# Mutating an antibody Fv against a VRR-NUC domain

The target was a VRR-NUC domain-containing protein from a marine sediment metagenome.

Target sequence: MAAKRKAQQQAPISEKAFQAQIVDAARALSWYVFHVYDSRRSSTGFPDLELIRGATMLRLEVKTEDGVVADEQQAYIDRLNQVKYVVADVVRPSHWDEVLDTLKRAAR

Starting heavy chain (HC) and light chain (LC), each numbered sequentially: VH: QVQLVQSGAEVKKPGASVKVSCKASGYTYTGPIINWVRQAPGQGLEWIGWIKLNSSATKYNEKFKGRVTMTRDTSISTAYMELSRLRSDDTAVYYCATGPGLGPLYFDYWGQGTLVTVSS VL: DIQMTQSPSSLSASVGDRVTITCKASQNIDEYLAWFQQKPGKAPKALIYSASSLQSGVPSRFSGSGSGTDFTLTISSLQPEDFATYYCQQNYDYPWTFGQGTKLEIK

Computed backbone of the complex, before any changes:
């Protein structure tokens, strides 16, 4: 109760709304966007979003400001960052500027 | 804005190790990737690898794999690069660099450099 | 490893000159090329990313062009502060590699 009220006061945007914001910006910047909704057929920790432009792939796990990152999510993100041309991270609403900069800069 | 501040110059003998630090400040984001690049006197630039500050993720140039280890202390936003079994051709200025976005591709911000001298 | 070869290795020019520096990659790197400027005793400064995109705060007299294997940095009207060494860098494939540098000197 207190944590939810605090999150609404400081960062009212929901995880779903922030994901939609990322998706909208990515599409406007000519990224191919794939939503990962079928977690039953993939390992636990699979990131929510897959974005592709040029030879760059972004794999983003979207969280609220206070959202917990499970150990298996972080472990998978770390493995993805070993893959050539993959940038993987956990992103929160306060990271919007970093996300937007990334979406703008990747080679087309 | 983003600043990278590196540890001071070091003088080492062949066979020793050196550990250079790079403190990142001016971020609200805690997981930037820090690249390490070196420049021998009068020479060009050579990429060593990168480390992500909020995880164990690293990538090394194979030329240095086996001699380089990158670590971090997330609580003080500091990356470390350790080079072992030093030889005279490891004498160089070592830089850390990072960008404003996610991932390792961009080198907008550079540390001031750390001179490492390896002399016999 | 992808080799990056710059031409020329050095050149002399006067203030106001148009200067062109080239960078050749040993294989296709699409547009994954950056340009850096370095003055003596200083860290490199980013000028261009993605072959042709100007870094924020970099004067518009700097421009980059090319794709694939052949890339060019152009300074349209040289200023006193532009005398430096210039490096290209590919970030297409690991390990990332730099050109050997082009030293631009006052004539």

All structures and binding effects described here, however plausible, were computed rather than measured.

## The CDR loops along the target's helix and strand

In the first trial, the HC G101P variant was predicted to be a far weaker binder than the reference, meaning the best design so far, here the starting Fv. This CDR-H3 glycine had only grazed target E98, D101 and T102, and with proline no reliable binding pose emerged. Such faint contacts did not explain the loss.

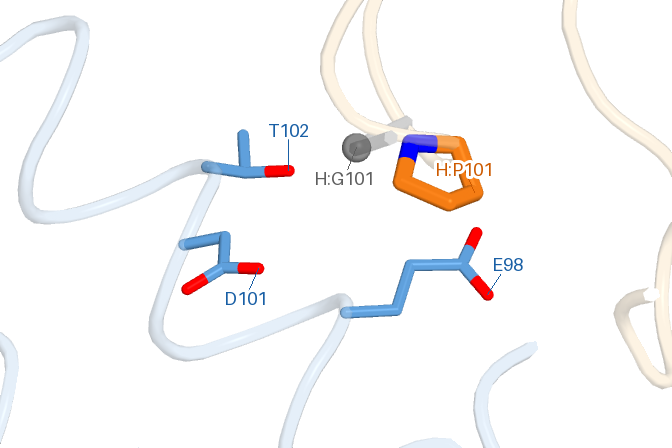
HC G101P beside target E98, D101 and T102, with the old residue gray, the new one orange and the target's residues blue. In every panel, a dashed line is a polar contact in that particular model; the text goes by what most predictions agree on, which may be fewer bonds.

After HC Y29F, the Fv was expected to bind far more loosely. The CDR-H1 tyrosine had rested against target D89, H95 and E98 and hydrogen-bonded to D89, whereas the variant could not be placed confidently. Phenylalanine lacks only the hydroxyl, suggesting that this bond to the carboxylate mattered.

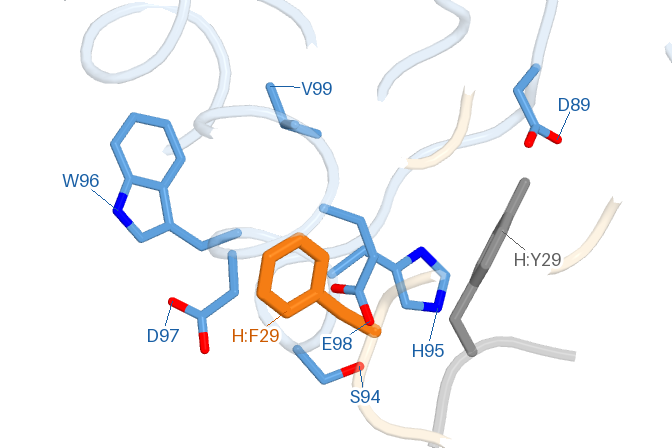
HC Y29F laid onto the reference pose, near target D89, H95 and E98.

Next to the reference, the LC D93Y variant was modelled as binding far worse. The CDR-L3 aspartate had formed a salt bridge with target K84, and the variant found no convincing pose. The cause could have been the bulky new ring rather than the missing charge.

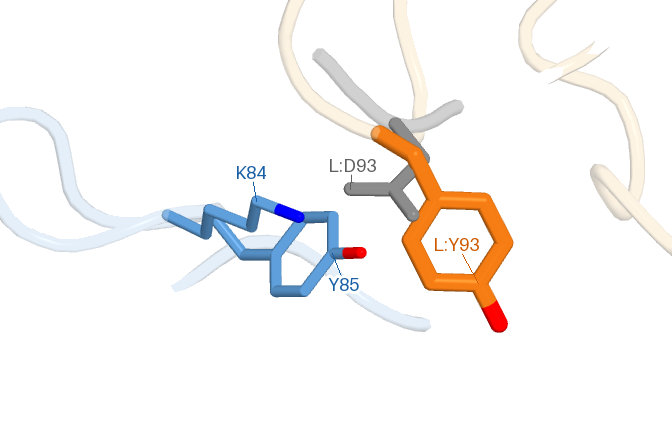
LC D93Y beside target K84 and Y85.

As a result of HC W50I, predicted affinity was essentially neither gained nor lost, and the reference stood. The CDR-H2 tryptophan had leaned on target N81, while the smaller isoleucine made no lasting contact. Neighbouring hydrogen bonds to target D78 and Q82 also disappeared, perhaps offset by HC A57 settling against target N81 and HC K59 against target K84.

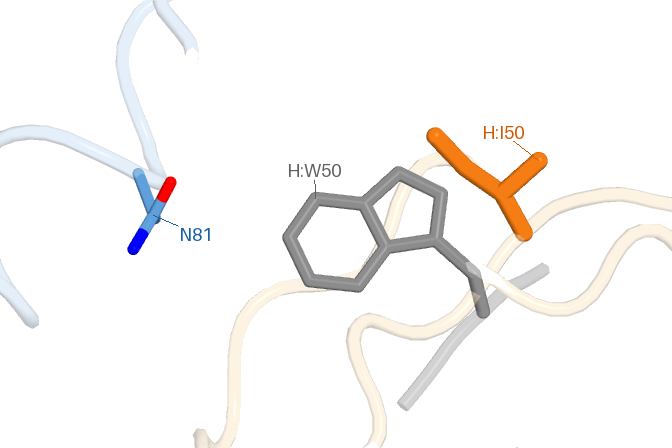
HC W50I beside target N81.

The variant combining HC L102N and LC E31Y was a weaker predicted binder than the reference. The CDR-H3 leucine had nestled among target V91, E98, V99 and T102, a partly hydrophobic patch probably ill suited to a polar amide. In an altered pose, asparagine instead met target V87 and the A88 backbone. Neither residue at LC 31 engaged the target steadily.

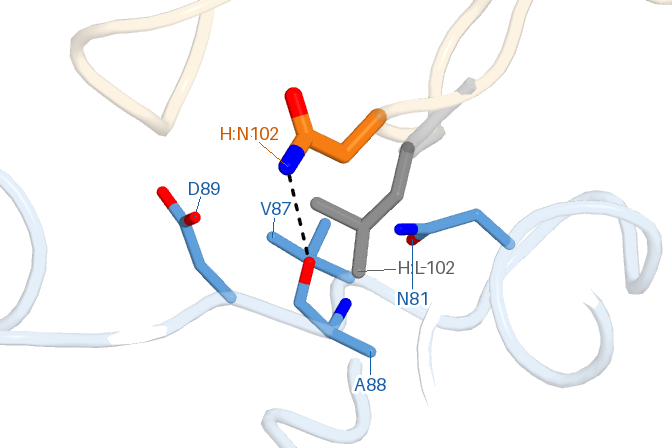
HC L102N near target V87 and A88, with the old binder laid onto the new pose.

After HC Y29R and HC G101H, binding was expected to be far looser, and no dependable pose emerged. Arginine can pair with acids, but apparently did not replace the tyrosine's fit against target D89, H95 and E98. Alternatively, histidine may have crowded the target helix that glycine had skimmed.

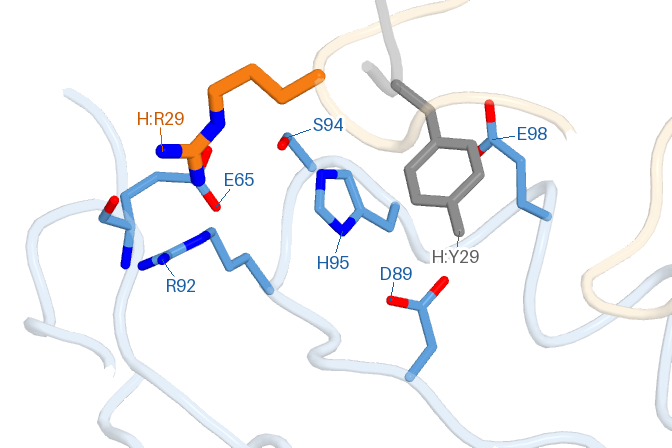
HC Y29R laid onto the reference pose, near target D89, H95 and E98.

## CDR-H3 and its light-chain neighbours

Next to the reference, the HC G103L variant was predicted to bind better, and it became the new reference. Glycine had scarcely reached target V87, whereas leucine lay against target T56, V87 and T102, plausibly filling a nonpolar gap between strands and helix. CDR-H2 meanwhile traded its hydrogen bonds to target D78 and Q82 for contacts with N81 and K84.

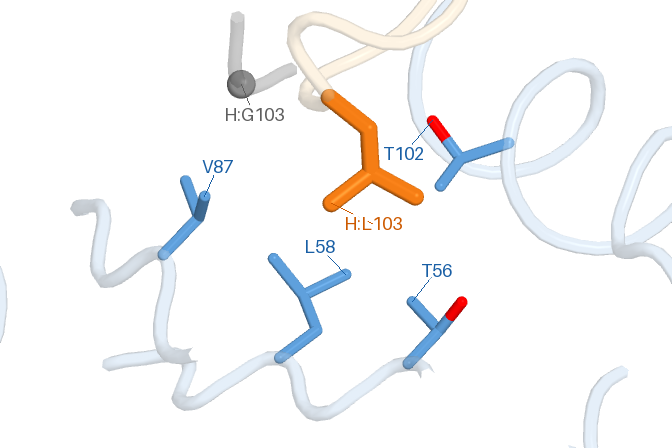
HC G103L among target T56, L58, V87 and T102.

As a result of LC D30Y, Y32H and Y94G, computed affinity was lost. LC Y32 had hydrogen-bonded to target T56 and the backbone of R53, A55 and T56, but the shorter histidine kept only the packing against target A107. Glycine gave up LC Y94's contact with target K84 and Y85, and LC Y30 found no steady partner. Losing either original tyrosine could have been responsible.

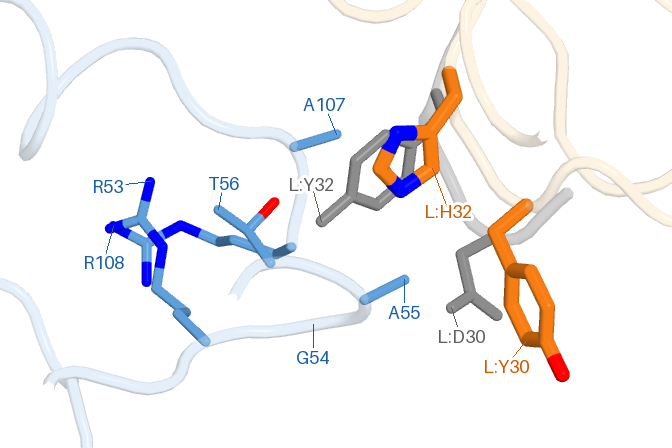
LC Y32H and D30Y near target A55, T56, A107 and R108.

The HC P104K variant was modelled as a far weaker binder than the reference. Proline had covered target V87, while lysine reached for the backbone of target N81 and V86, and HC A57 and K59 lost their hold on target N81. The new hydrogen bonds apparently could not replace a compact, loop-stiffening ring on a hydrophobic residue.

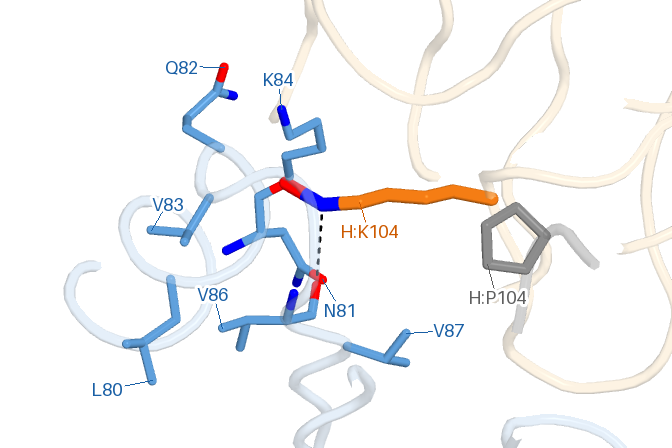
HC P104K near target N81, V86 and V87.

After HC G101P, L105Y and Y106N, the Fv was expected to bind tighter, and all three mutations were carried forward. Where leucine had brushed target T56, HC Y105 hydrogen-bonded to it and to the A107 backbone, laying its ring against target A106 and A107. HC P101 pressed on target E98, while HC N106 largely released target R105, and HC L103 left target T56 and V87. Proline at HC 101 had been very costly alone, so its effect seemed to depend on the surrounding loop.

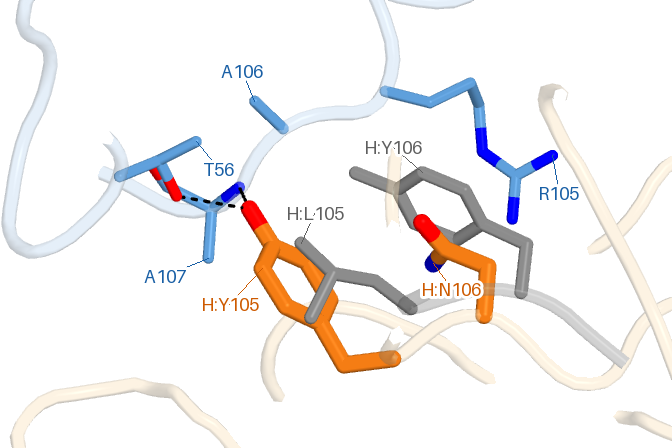
HC L105Y and Y106N beside target T56, R105, A106 and A107.

Next to this new reference, the HC D108A variant was predicted to bind far worse. The aspartate at the base of CDR-H3 had formed a salt bridge with target R105, and without it the Fv had no trustworthy pose. That charge pair probably anchored the loop to the helix.

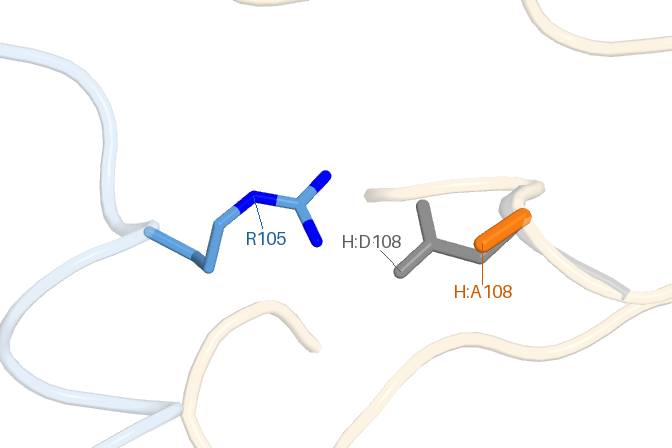
HC D108A laid onto the reference pose, beside target R105.

As a result of HC P100Q, L102S and P104Y, much of the modelled affinity was lost. The pose changed: glutamine abandoned proline's contacts with target D101, T102 and R105, and HC 102 moved from target T102 to Y85, although HC Y104 still met target V87. Polar replacements may have loosened the grip on the helix, though no single mutation could be blamed.

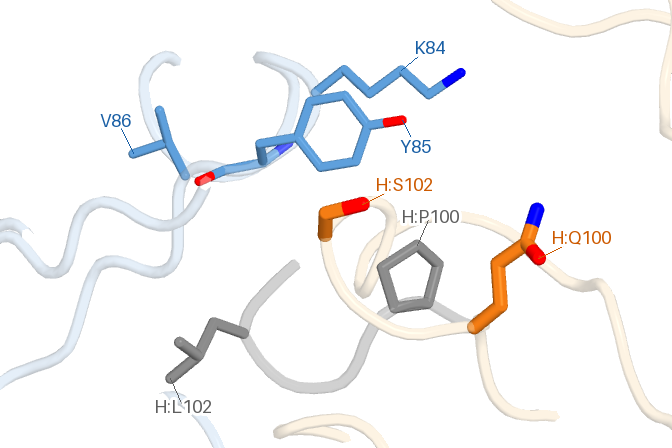
HC L102S and P100Q with target K84, Y85 and V86, the old binder laid onto the new pose.

The variant with HC P101Q, HC D108S and LC Y94F was a far weaker predicted binder than the reference, and could not be positioned reliably. The replaced residues had contacted target E98, R105 and the K84–Y85 pair, respectively. Given the HC D108A result, losing the salt bridge may have been enough.

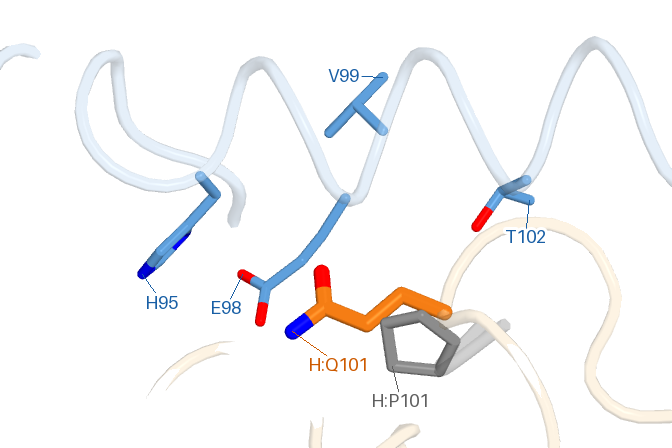
HC P101Q near target H95, E98, V99 and T102.

## Around target Y85, T56 and D89

After LC Y92I and D93I, the Fv was expected to bind tighter, and both mutations joined the reference. LC I92 gained nonpolar contact with target A55, whereas tyrosine had only skimmed target Y85. LC I93 surrendered the salt bridge to target K84 and a hydrogen bond to Y85. Nearby, however, the LC Y94 backbone bonded to target Y85, and LC Y32 to target T56, suggesting a better-seated light chain.

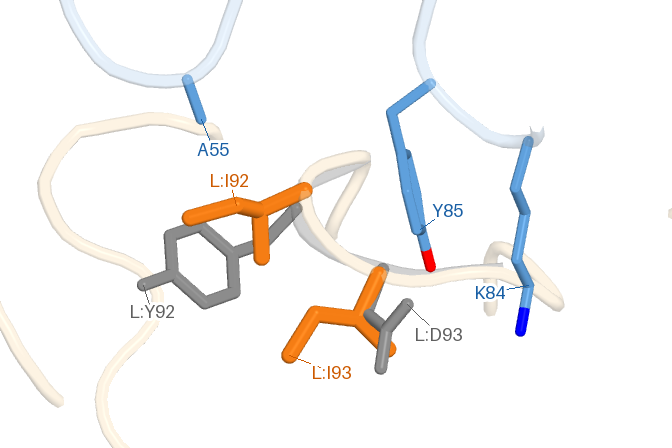
LC Y92I and D93I beside target A55, K84 and Y85.

Next to the reference, the LC D30Y variant was computed to bind about equally well, and it was not kept. Neither side chain at this CDR-L1 position held a steady contact. LC Y32 lost hydrogen bonds to target T56 and A107 without evident cost.

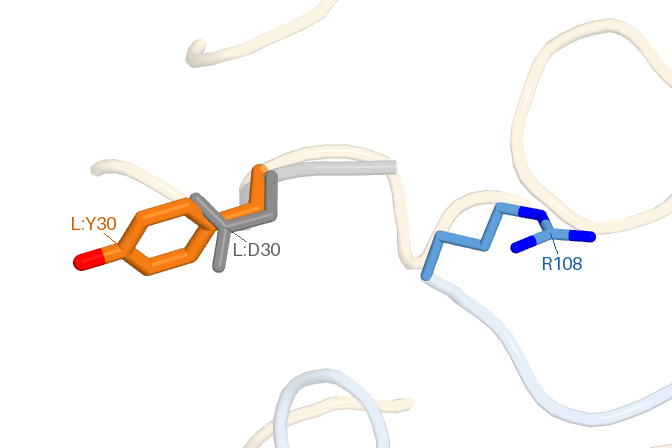
LC D30Y near target R108.

As a result of LC I93G, predicted affinity hardly moved, so isoleucine stayed. Both residues merely brushed target Y85. The earlier gain therefore probably came from LC Y92I or from removing the aspartate, rather than from this isoleucine's side chain.

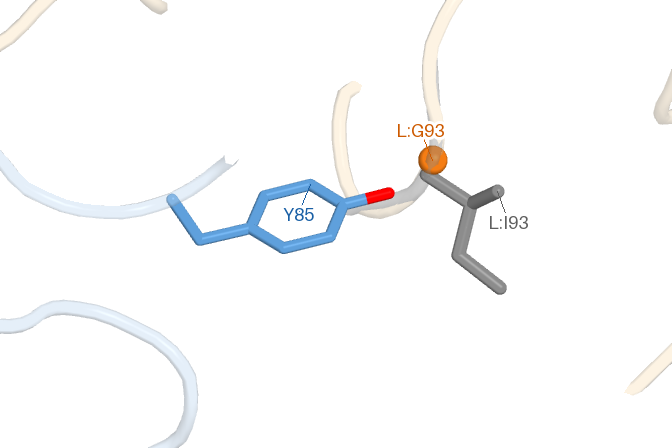
LC I93G beside target Y85.

The HC Y105L variant was modelled as a weaker binder than the reference. Restoring leucine removed the hydrogen bonds to target T56 and A107 and the packing against A106, although HC N106 settled against target R105. This isolated reversal suggested that tyrosine's ring and hydroxyl had contributed to the earlier CDR-H3 gain.

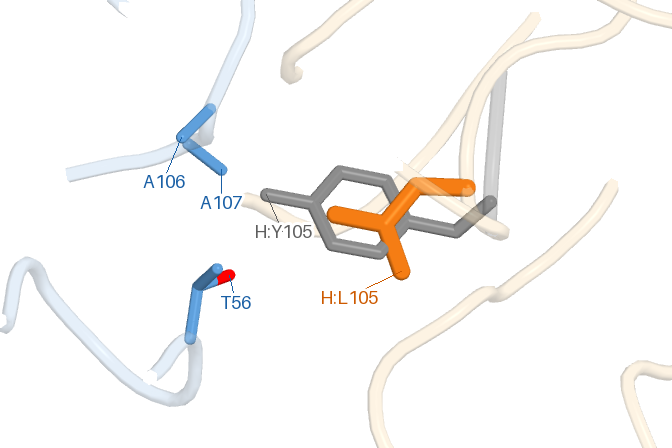
HC Y105L beside target T56, A106 and A107.

After HC Y29F, HC I33S and LC Y94W, binding was expected to be far looser. Phenylalanine spread onto target V91 and V99 but lacked the hydrogen bond to D89. Serine lost isoleucine's contact with target V87, and tryptophan stayed against target K84 and Y85 without the backbone bond. Any of these losses could have mattered, though HC Y29F had already been damaging alone.

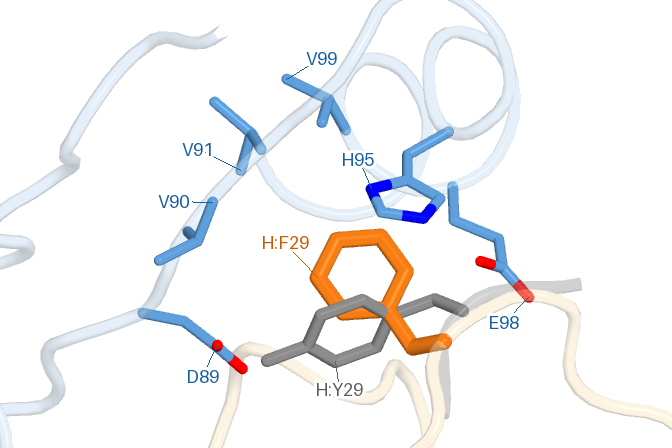
HC Y29F among target D89, V91, H95, E98 and V99.

## The interface as a whole

The best design carried HC G101P, G103L, L105Y and Y106N with LC Y92I and D93I. It was predicted to bind far better than the start, with a confidently modelled interface.

Its sequence: VH: QVQLVQSGAEVKKPGASVKVSCKASGYTYTGPIINWVRQAPGQGLEWIGWIKLNSSATKYNEKFKGRVTMTRDTSISTAYMELSRLRSDDTAVYYCATGPPLLPYNFDYWGQGTLVTVSS VL: DIQMTQSPSSLSASVGDRVTITCKASQNIDEYLAWFQQKPGKAPKALIYSASSLQSGVPSRFSGSGSGTDFTLTISSLQPEDFATYYCQQNIIYPWTFGQGTKLEIK

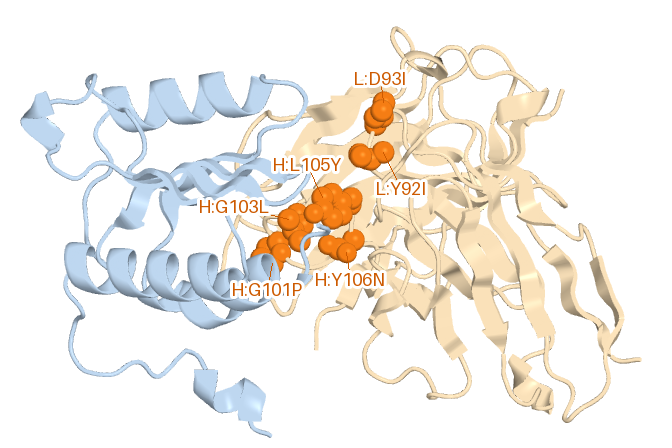
The whole final complex, with the target pale blue, the binder pale orange and the mutated side chains as orange spheres.

The predictions favored polar anchors: a tyrosine at HC 29 for target D89, and an aspartate at HC 108 for target R105. In CDR-H3 they favored nonpolar prolines and leucines across HC 100–104, covering the target helix and V87, followed by a tyrosine at HC 105 reaching target T56 and A107. On the light chain, where the evidence came from combined mutations, they favored tyrosines at 32 and 94 and an isoleucine at 92 against target A55. LC 30 was tolerant, and LC 93 needed no charge alongside LC I92. The changes to avoid were removing either anchor, putting polar or charged residues at the CDR-H3 tip, placing tyrosine at LC 93, and adding proline at HC 101 without the accompanying loop mutations.